# Reshaping a minibinder for a BrnT family toxin

The target was a bacterial BrnT family toxin: MIENGYIDFEWDECKAAINAEKHGVSFEAAADAFSDPYARVVPNGKHSDYEERFFLIGMDLESRVLTVCHCERRGGSTIRIISARKSTRTEEREYWRYRNE

The starting minibinder had this sequence: NLEGMSAEAKAAYYRTQVRIAIYQANKLIEAAMKAGSEDAKEEIRRIIEEFSERIKRYIQEWLNQ

Predicted structure:
Amino acid sequence: MIENGYIDFEWDECKAAINAEKHGVSFEAAADAFSDPYARVVPNGKHSDYEERFFLIGMDLESRVLTVCHCERRGGSTIRIISARKSTRTEEREYWRYRNE
Amino acid sequence: NLEGMSAEAKAAYYRTQVRIAIYQANKLIEAAMKAGSEDAKEEIRRIIEEFSERIKRYIQEWLNQ
Repeated sequence: MIENGYIDFEWDECKAAINAEKHGVSFEAAADAFSDPYARVVPNGKHSDYEERFFLIGMDLESRVLTVCHCERRGGSTIRIISARKSTRTEEREYWRYRNE
Repeated sequence: NLEGMSAEAKAAYYRTQVRIAIYQANKLIEAAMKAGSEDAKEEIRRIIEEFSERIKRYIQEWLNQ
């Protein structure tokens, strides 16, 4: 086990407030979903000419399955949270399928 | 599916997967140690085995890209 397993999470506070208003999901809850041992990371597929973005599909501490858009910063030591929402029915079904394997 | 991703993007994907796996294992180990149950040592051994295999798989997948 490596002692340096901590992740620094960062985000724009204005975007966090907008996201909470729009989706009902705080970025604190989104960060908690990264602790879910059954969370999966998938490519975003939608990006243009800047940083690679990925989706994490994982359960927060209130047992909601979330889809969290994020990217890495500082060579991977920091995860920047870009947006978060409750997963769609299809995404949630895939999460439970993987978890129950 | 990583099809169409640059080598840099693939490296970022796998680096993120490995870092998250280590983070998750550390959180589970911390919880097991804090709980102090008589099964804590066996639980920690299982966590280490599980996440070691995940990390090995991610690295092998990256090497096969």

All structures and outcomes here were computed rather than measured, so each verdict on binding is a prediction drawn from a modeled interface.

## The first helix beside target Glu52 and Val41

The first trial put leucine in place of Ala9 and valine in place of Ile29, both on the binder's first helix. Ala9 rested against target Glu52, while Ile29 had no lasting contact with the target. The binder with these mutations was predicted to underperform the starting design, which remained the parent sequence.

Leu9 still met target Glu52, and binder Thr16 gained a hydrogen bond to target Glu72, but binder Ala12 lost touch with target Phe54. The larger leucine may have nudged the helix, although its effect could not be separated from the valine's.

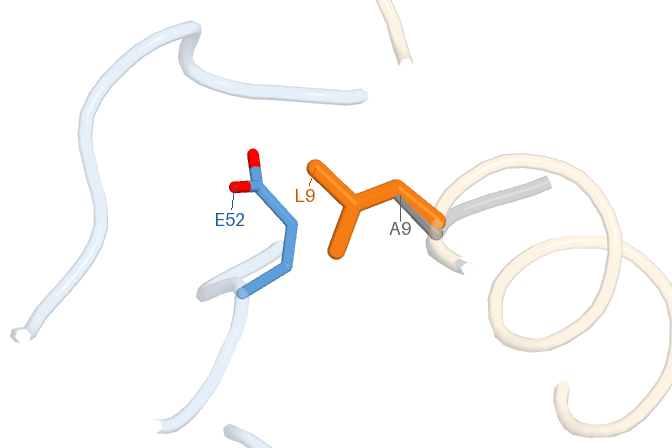
Leucine (orange) in place of Ala9 (gray), with target Glu52 in blue. Dashes in these pictures mark polar contacts in a single prediction; some don't hold up in repeat predictions, and the text doesn't count them.

The second trial put lysine in place of Gln17, a first-helix residue lying against target Val41. With this mutation, recognition of the target was predicted to improve greatly, and the variant became the parent sequence.

Lys17 lay against the same valine, and the only other contact change was that binder Met5 left target Pro43, so the contacts did not explain the gain. Lysine's long hydrocarbon stem may suit the valine while its positive tip favors a target that is acidic overall.

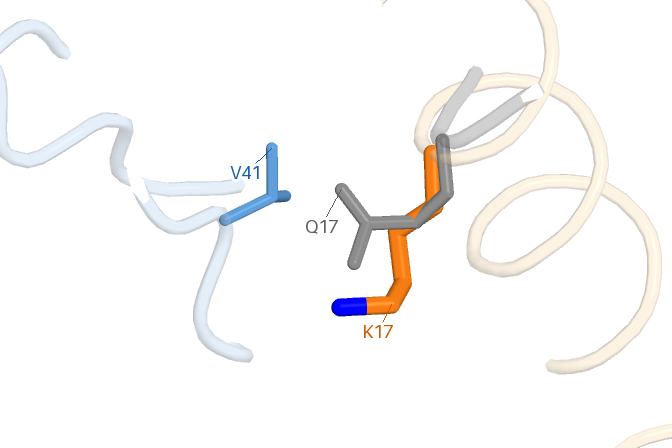
Lysine in place of Gln17, beside target Val41.

## The rim and the second helix

Next came serine in place of Asn1, at the binder's amino terminus, and lysine in place of Asn26, on the first helix. The old residues only grazed target Pro43 and Asn4, respectively. Under these mutations, the modeled interface became neither clearly stronger nor weaker, and neither was kept.

Ser1 stayed marginal, while Lys26 and binder Arg19 both settled against target Tyr6. Added contact at the rim evidently did not guarantee a better design.

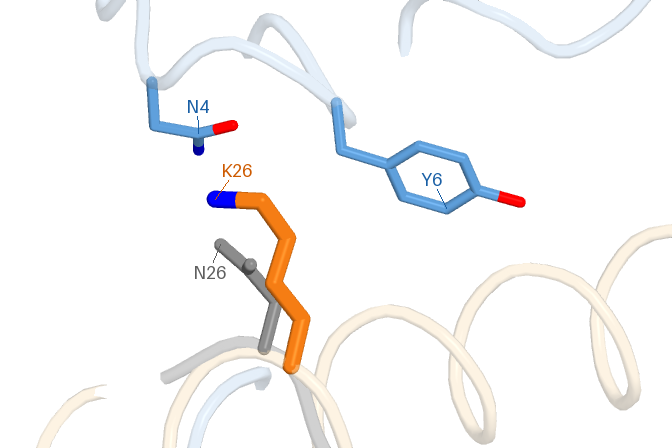
Lysine in place of Asn26, with target Asn4 and Tyr6.

The fourth trial put glutamate in place of Lys56 and lysine in place of Leu63, second-helix residues with no consistent target partner. The computed verdict was a probable wash, and the parent sequence stood. Neither new side chain engaged the target, which likely explained why both a reversed charge and an added charge were tolerated.

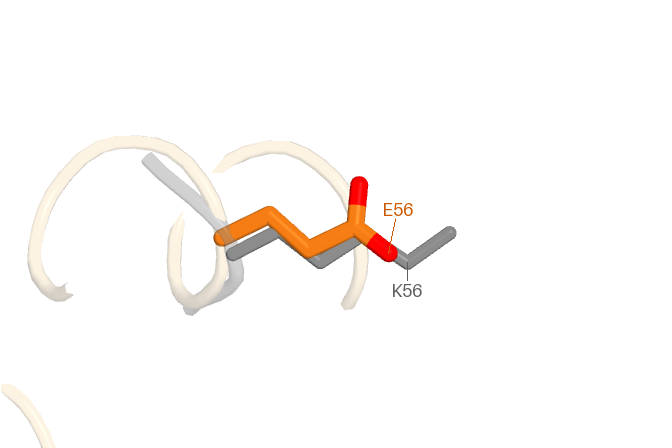
Glutamate in place of Lys56, with no target residue near enough to draw.

## The first helix across target Phe54 and Phe34

The fifth trial combined valine in place of Tyr13 with glycine in place of Lys17. Tyr13 hydrogen-bonded to the backbone of target Val41 and lay across target Val41, Val42, Pro43 and Phe54, while Lys17 also touched Val41. The mutations rendered the binder far less potent in predicted binding and were discarded.

No reliable bound arrangement emerged, so new contacts could not be assigned. Valine lacks tyrosine's reach and hydroxyl, and glycine removes a side chain while tending to loosen helices. Either could have contributed.

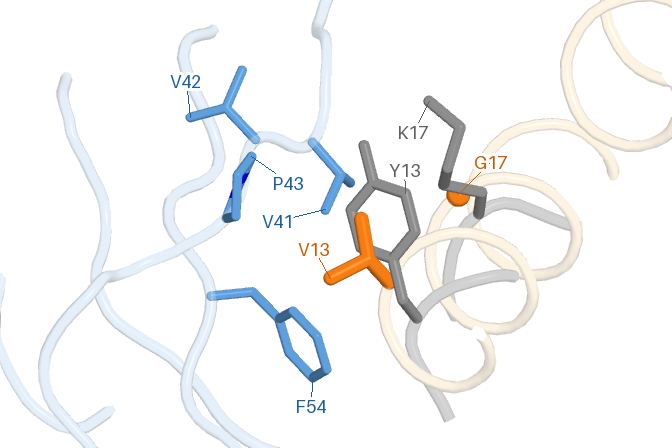
Valine in place of Tyr13 and glycine in place of Lys17, with target Val41, Val42, Pro43 and Phe54.

Further along the helix, the sixth trial put tyrosine in place of both Ile20 and Leu28. Ile20 nestled against target Phe34 and Ile79, and Leu28 against target Pro37. With the two tyrosines, the binder appeared in the prediction to bind far less tightly, and the parent sequence was retained.

Again the binder could not be placed with confidence. Bulky rings with polar tips may have overfilled spaces suited to aliphatic side chains, though this trial could not show which position mattered more.

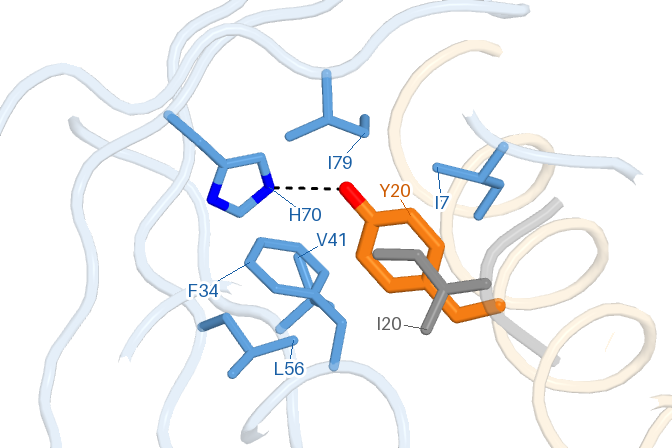
Tyrosine in place of Ile20, among target Ile7, Phe34, Val41, Leu56, His70 and Ile79.

The seventh trial put aspartate in place of Tyr23, whose ring reached from the first helix to target Ile7, Phe9, Phe34 and Ser35. This binder was predicted to fall far short of the parent sequence and was dropped.

Asp23 touched target Tyr6 and Ile7 and hydrogen-bonded to the Tyr6 backbone, while binder Lys27 gained a hydrogen bond to target Ser35. However, position 23 no longer reached either phenylalanine. The new polar bonds probably could not repay the loss of a ring covering that hydrophobic patch.

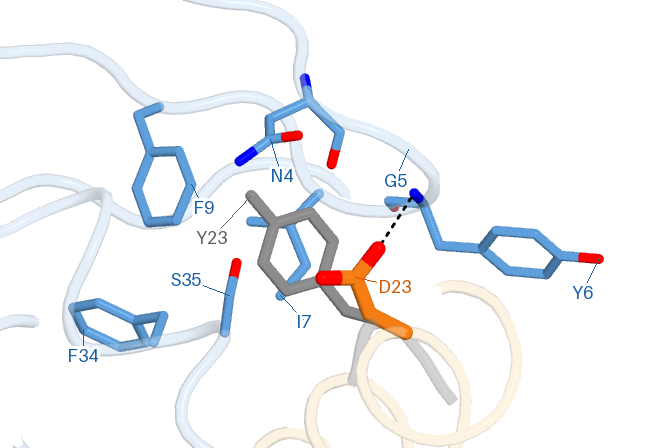
Aspartate in place of Tyr23, with target residues including Tyr6, Ile7, Phe9, Phe34 and Ser35.

## Along the first helix, from position 15 to position 34

The eighth trial tested lysine in place of Asn26 alone, where the asparagine just brushed target Asn4. Recognition of the target was expected to continue essentially unaltered, so Asn26 stayed.

Lys26 only skimmed target Asn4 and Tyr6, and binder Arg19 again leaned on Tyr6. Position 26 seemed too peripheral for this exchange to matter. Comparison with the third trial also suggested that serine at position 1 had done little.

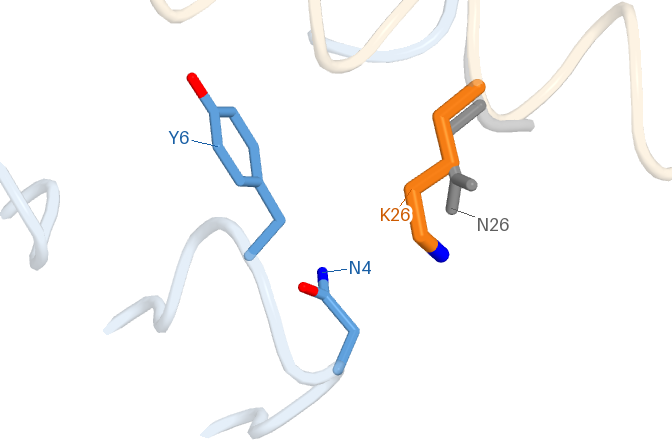
Lysine in place of Asn26, near target Asn4 and Tyr6.

The ninth trial paired glutamate in place of Arg15 with valine in place of Tyr23. Arg15 formed a salt bridge with target Glu72, and Tyr23 covered the patch around target Phe9 and Phe34. Under these mutations, the predicted interface became much weaker, and both were left behind.

The modeling gave no trustworthy placement for the binder. Glutamate would be expected to repel the former salt-bridge partner, and valine, though hydrophobic, may have been too short to stand in for the ring. Their separate costs remained unknown.

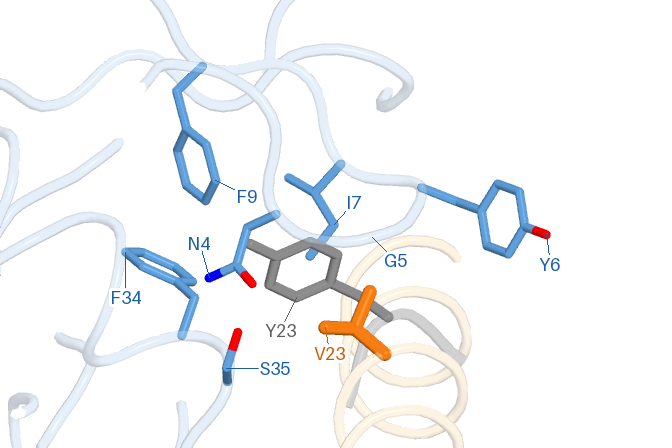
Valine in place of Tyr23, with target residues including Ile7, Phe9, Phe34 and Ser35.

The tenth trial put alanine in place of Lys34, which sat late in the binder's first helix and made no regular contact with the target. The prediction was another probable wash, leaving the parent sequence unchanged.

Ala34 also stayed clear of the target, which probably accounted for the tolerance. Elsewhere, binder Arg19 gained a hydrogen bond to the backbone of target Tyr6, with no evident benefit.

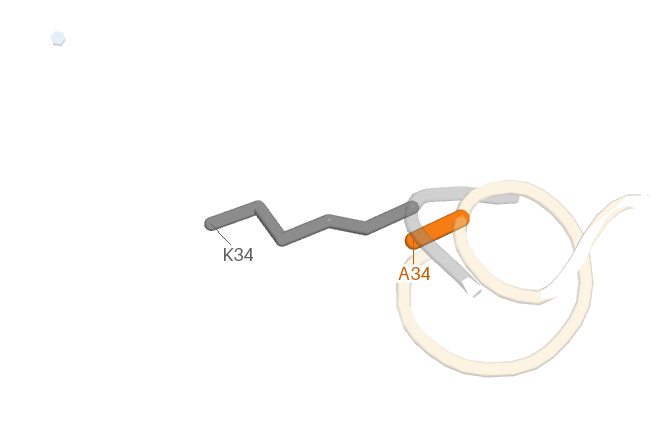
Alanine in place of binder Lys34, with no target residue close enough to show.

## The target loops at Pro37 and Gly76

The eleventh trial put phenylalanine in place of Leu28, the first-helix residue resting on target Pro37. This mutation made the binder much less potent in modeled binding, and leucine was retained.

Phe28 still met the proline, and binder Met5 regained target Pro43. However, binder Tyr23 lost its packing against target Ser35, as did binder Gln24 against target Asp36 and Pro37. The ring may have propped this stretch of helix away from the target, an explanation also consistent with the earlier variant carrying tyrosine here.

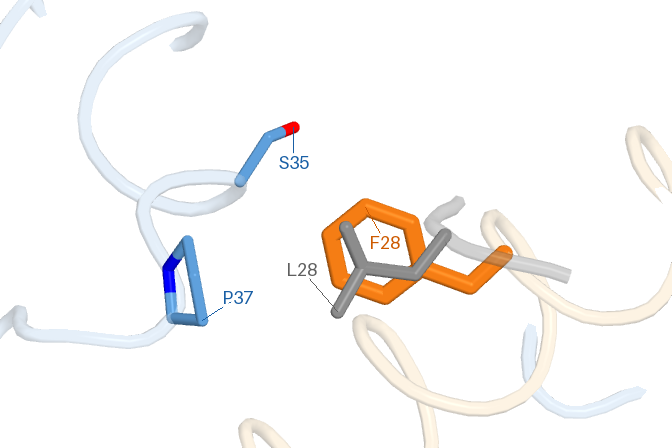
Phenylalanine in place of Leu28, with target Ser35 and Pro37.

The twelfth trial put glutamate in place of Arg19 and aspartate in place of Arg54. From the first helix, Arg19 lay along target Ile7, Gly76 and Ser77 and hydrogen-bonded to the Gly76 backbone. From the second, Arg54 hydrogen-bonded to the backbone of target Pro37. With both mutations, the modeled binder appeared to hold the target far less tightly, and it was set aside.

Glu19 still touched target Gly76 but sat near the like charge of target Glu72. Asp54 had no stable partner, and binder Gln24 and Leu28 both slipped off target Pro37. Arginine can donate hydrogen bonds to backbone carbonyls and a carboxylate cannot, so lost bonds and repulsion plausibly acted together.

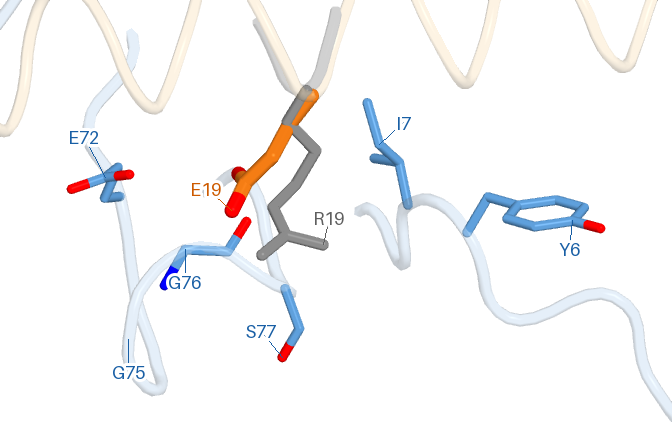
Glutamate in place of Arg19, with target Tyr6, Ile7, Glu72, Gly75, Gly76 and Ser77.

## The target strands and their neighbors

The thirteenth trial put tyrosine in place of Ala12, whose methyl group pointed from the first helix onto target Phe54. The resulting binder was predicted to underperform the parent sequence by a wide margin and was not kept.

Tyr12 touched target Glu52, Phe54 and Glu72 and hydrogen-bonded to the Glu72 backbone. Binder Thr16 also engaged target Phe54 and Glu72, while binder Arg19 lost target Ile7. These mostly richer contacts did not explain the decline, though fitting a large ring into a close approach may have strained the complex.

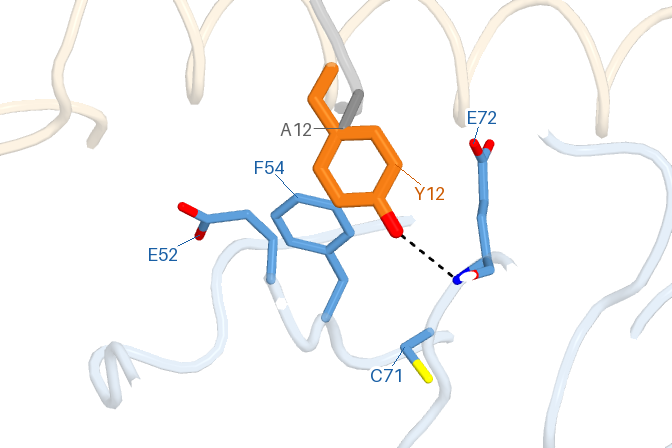
Tyrosine in place of Ala12, with target Glu52, Phe54, Cys71 and Glu72.

The fourteenth trial combined phenylalanine in place of Lys17 with glutamine in place of Lys27, both on the first helix. Lys17 lay against target Val41, whereas Lys27 scarcely reached target Ser35. Recognition of the target was predicted to deteriorate sharply, so both lysines stayed.

Phe17 made no sustained target contact, although Gln27 settled onto target Ser35. Binder Met5, Ala12 and Ile47 also picked up target Pro43, Glu52 and Pro37, respectively. A rigid ring may have been unable to follow lysine's path to the valine, but each mutation also removed a positive charge, and neither was tested alone.

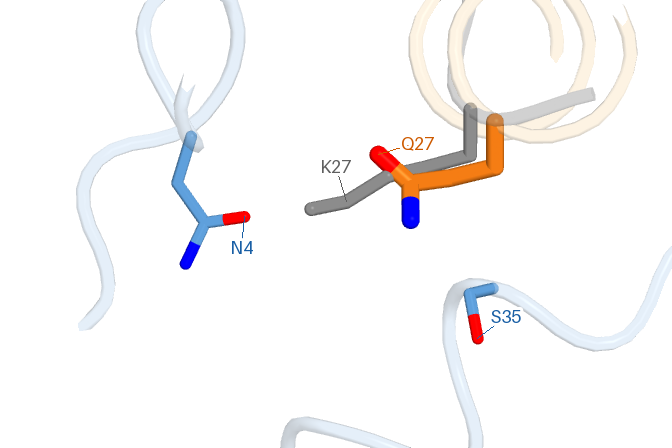
Glutamine in place of Lys27, with target Asn4 and Ser35.

The fifteenth trial put lysine in place of Asn1, which grazed target Pro43, and tyrosine in place of Lys17, the partner of target Val41. Under this pair, the computed interface became far weaker, and the parent sequence stood.

Lys1 remained marginal, and Tyr17 found no lasting partner. Binder Tyr13 lost target Val42 and Pro43, while binder Met5, Ala12 and Arg15 gained packing against target Pro43, Glu52 and Glu72, respectively. A second decline with an aromatic residue at position 17 pointed toward that site, without isolating it.

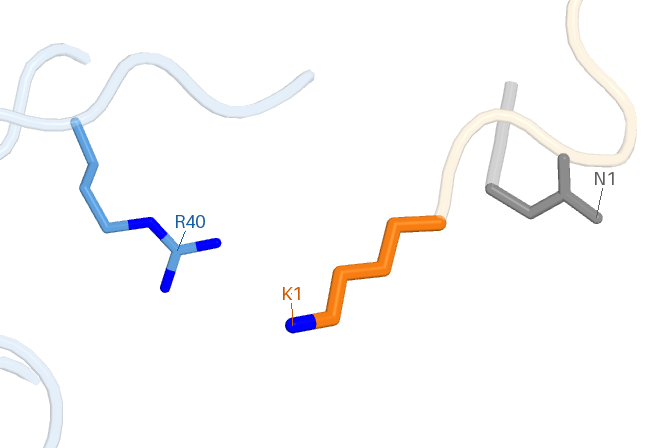
Lysine in place of Asn1, with target Arg40.

The sixteenth trial put glutamate in place of Tyr13, which spanned target Val41, Val42, Pro43 and Phe54 and hydrogen-bonded to the Val41 backbone. The computed verdict was a probable impairment, and a large one, so tyrosine was retained.

Glu13 kept target Pro43 and Phe54 but lost both valines and the backbone bond. Binder Ala9 also left target Glu52. New hydrogen bonds from binder Thr16 to target Glu72 and from binder Arg19 to the target Gly75 backbone did not compensate. As the earlier valine variant had hinted, this site probably favored a broad ring carrying a hydrogen-bonding tip.

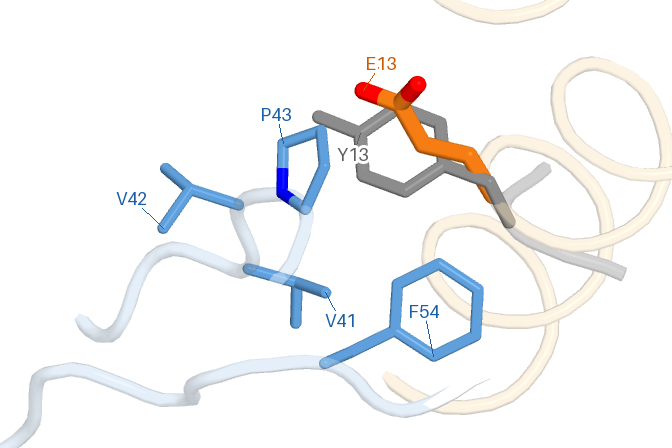
Glutamate in place of Tyr13, with target Val41, Val42, Pro43 and Phe54.

The seventeenth trial combined serine in place of Asn1 with valine in place of Ile20. Asn1 brushed target Pro43, and Ile20 sat against target Phe34 and Ile79. These mutations rendered the binder more potent in predicted binding, and both entered the parent sequence.

Ser1 remained at the fringe, while Val20 kept target Phe34 and exchanged Ile79 for Val41. Binder Thr16 now touched target Val41, and binder Lys17 hydrogen-bonded to that valine's backbone. Binder Gln24 traded its backbone bond with target Phe34 for one with target Ala39 and lost contact with target Ser35. Since Ser1 had seemed neutral earlier, Val20 was the likelier cause, perhaps because its smaller size let the helix settle closer, but it was never tested alone.

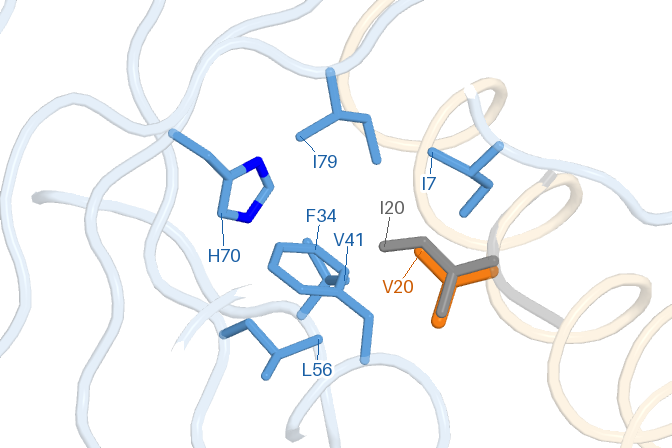
Valine in place of Ile20, among target Ile7, Phe34, Val41, Leu56, His70 and Ile79.

## The whole interface

The best design carried serine in place of Asn1, lysine in place of Gln17 and valine in place of Ile20. It was predicted to bind far better than the starting design, and its interface was modeled with confidence.

Its sequence was: SLEGMSAEAKAAYYRTKVRVAIYQANKLIEAAMKAGSEDAKEEIRRIIEEFSERIKRYIQEWLNQ

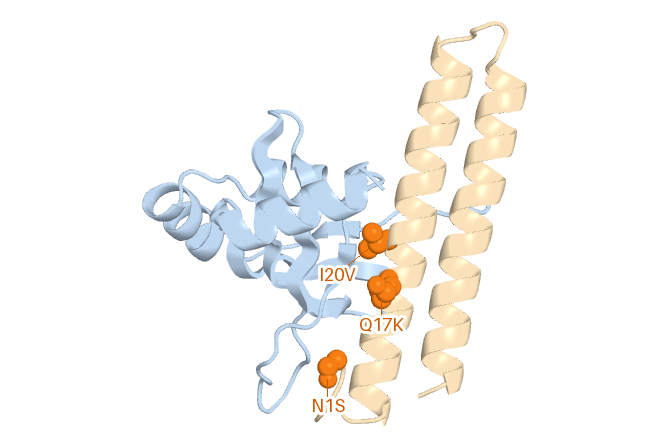
The final complex, with the target in pale blue, the binder in pale orange and side chains that differ from the start as orange spheres.

The predictions favored a binder whose first helix carried most of the interface, with Tyr13 across target Val41 to Pro43 and Phe54, and Tyr23 over target Ile7, Phe9 and Phe34. Around these rings they preferred modest side chains: alanine at 12, a small aliphatic residue such as valine at 20, and leucine at 28. Lysine at 17, against target Val41, gave the clearest single gain.

The favored design also kept polar links from binder Arg15 to target Glu72, from binder Arg19 to the target Gly76 backbone, and from binder Arg54 to the target Pro37 backbone, although these arginines were changed only in paired mutations. Binder Gln24 and Phe51 flanked target Pro37 but were never varied.

The predictions argued against aromatic rings at binder positions 12 and 28, and probably at 17 and 20. They also disfavored acidic residues at 13 and 23, and possibly at 15, 19 and 54. Exchanges at 26, 34, 56 and 63 made little difference. Overall, they favored side chains sized to fit the target's surface over those that merely added contacts.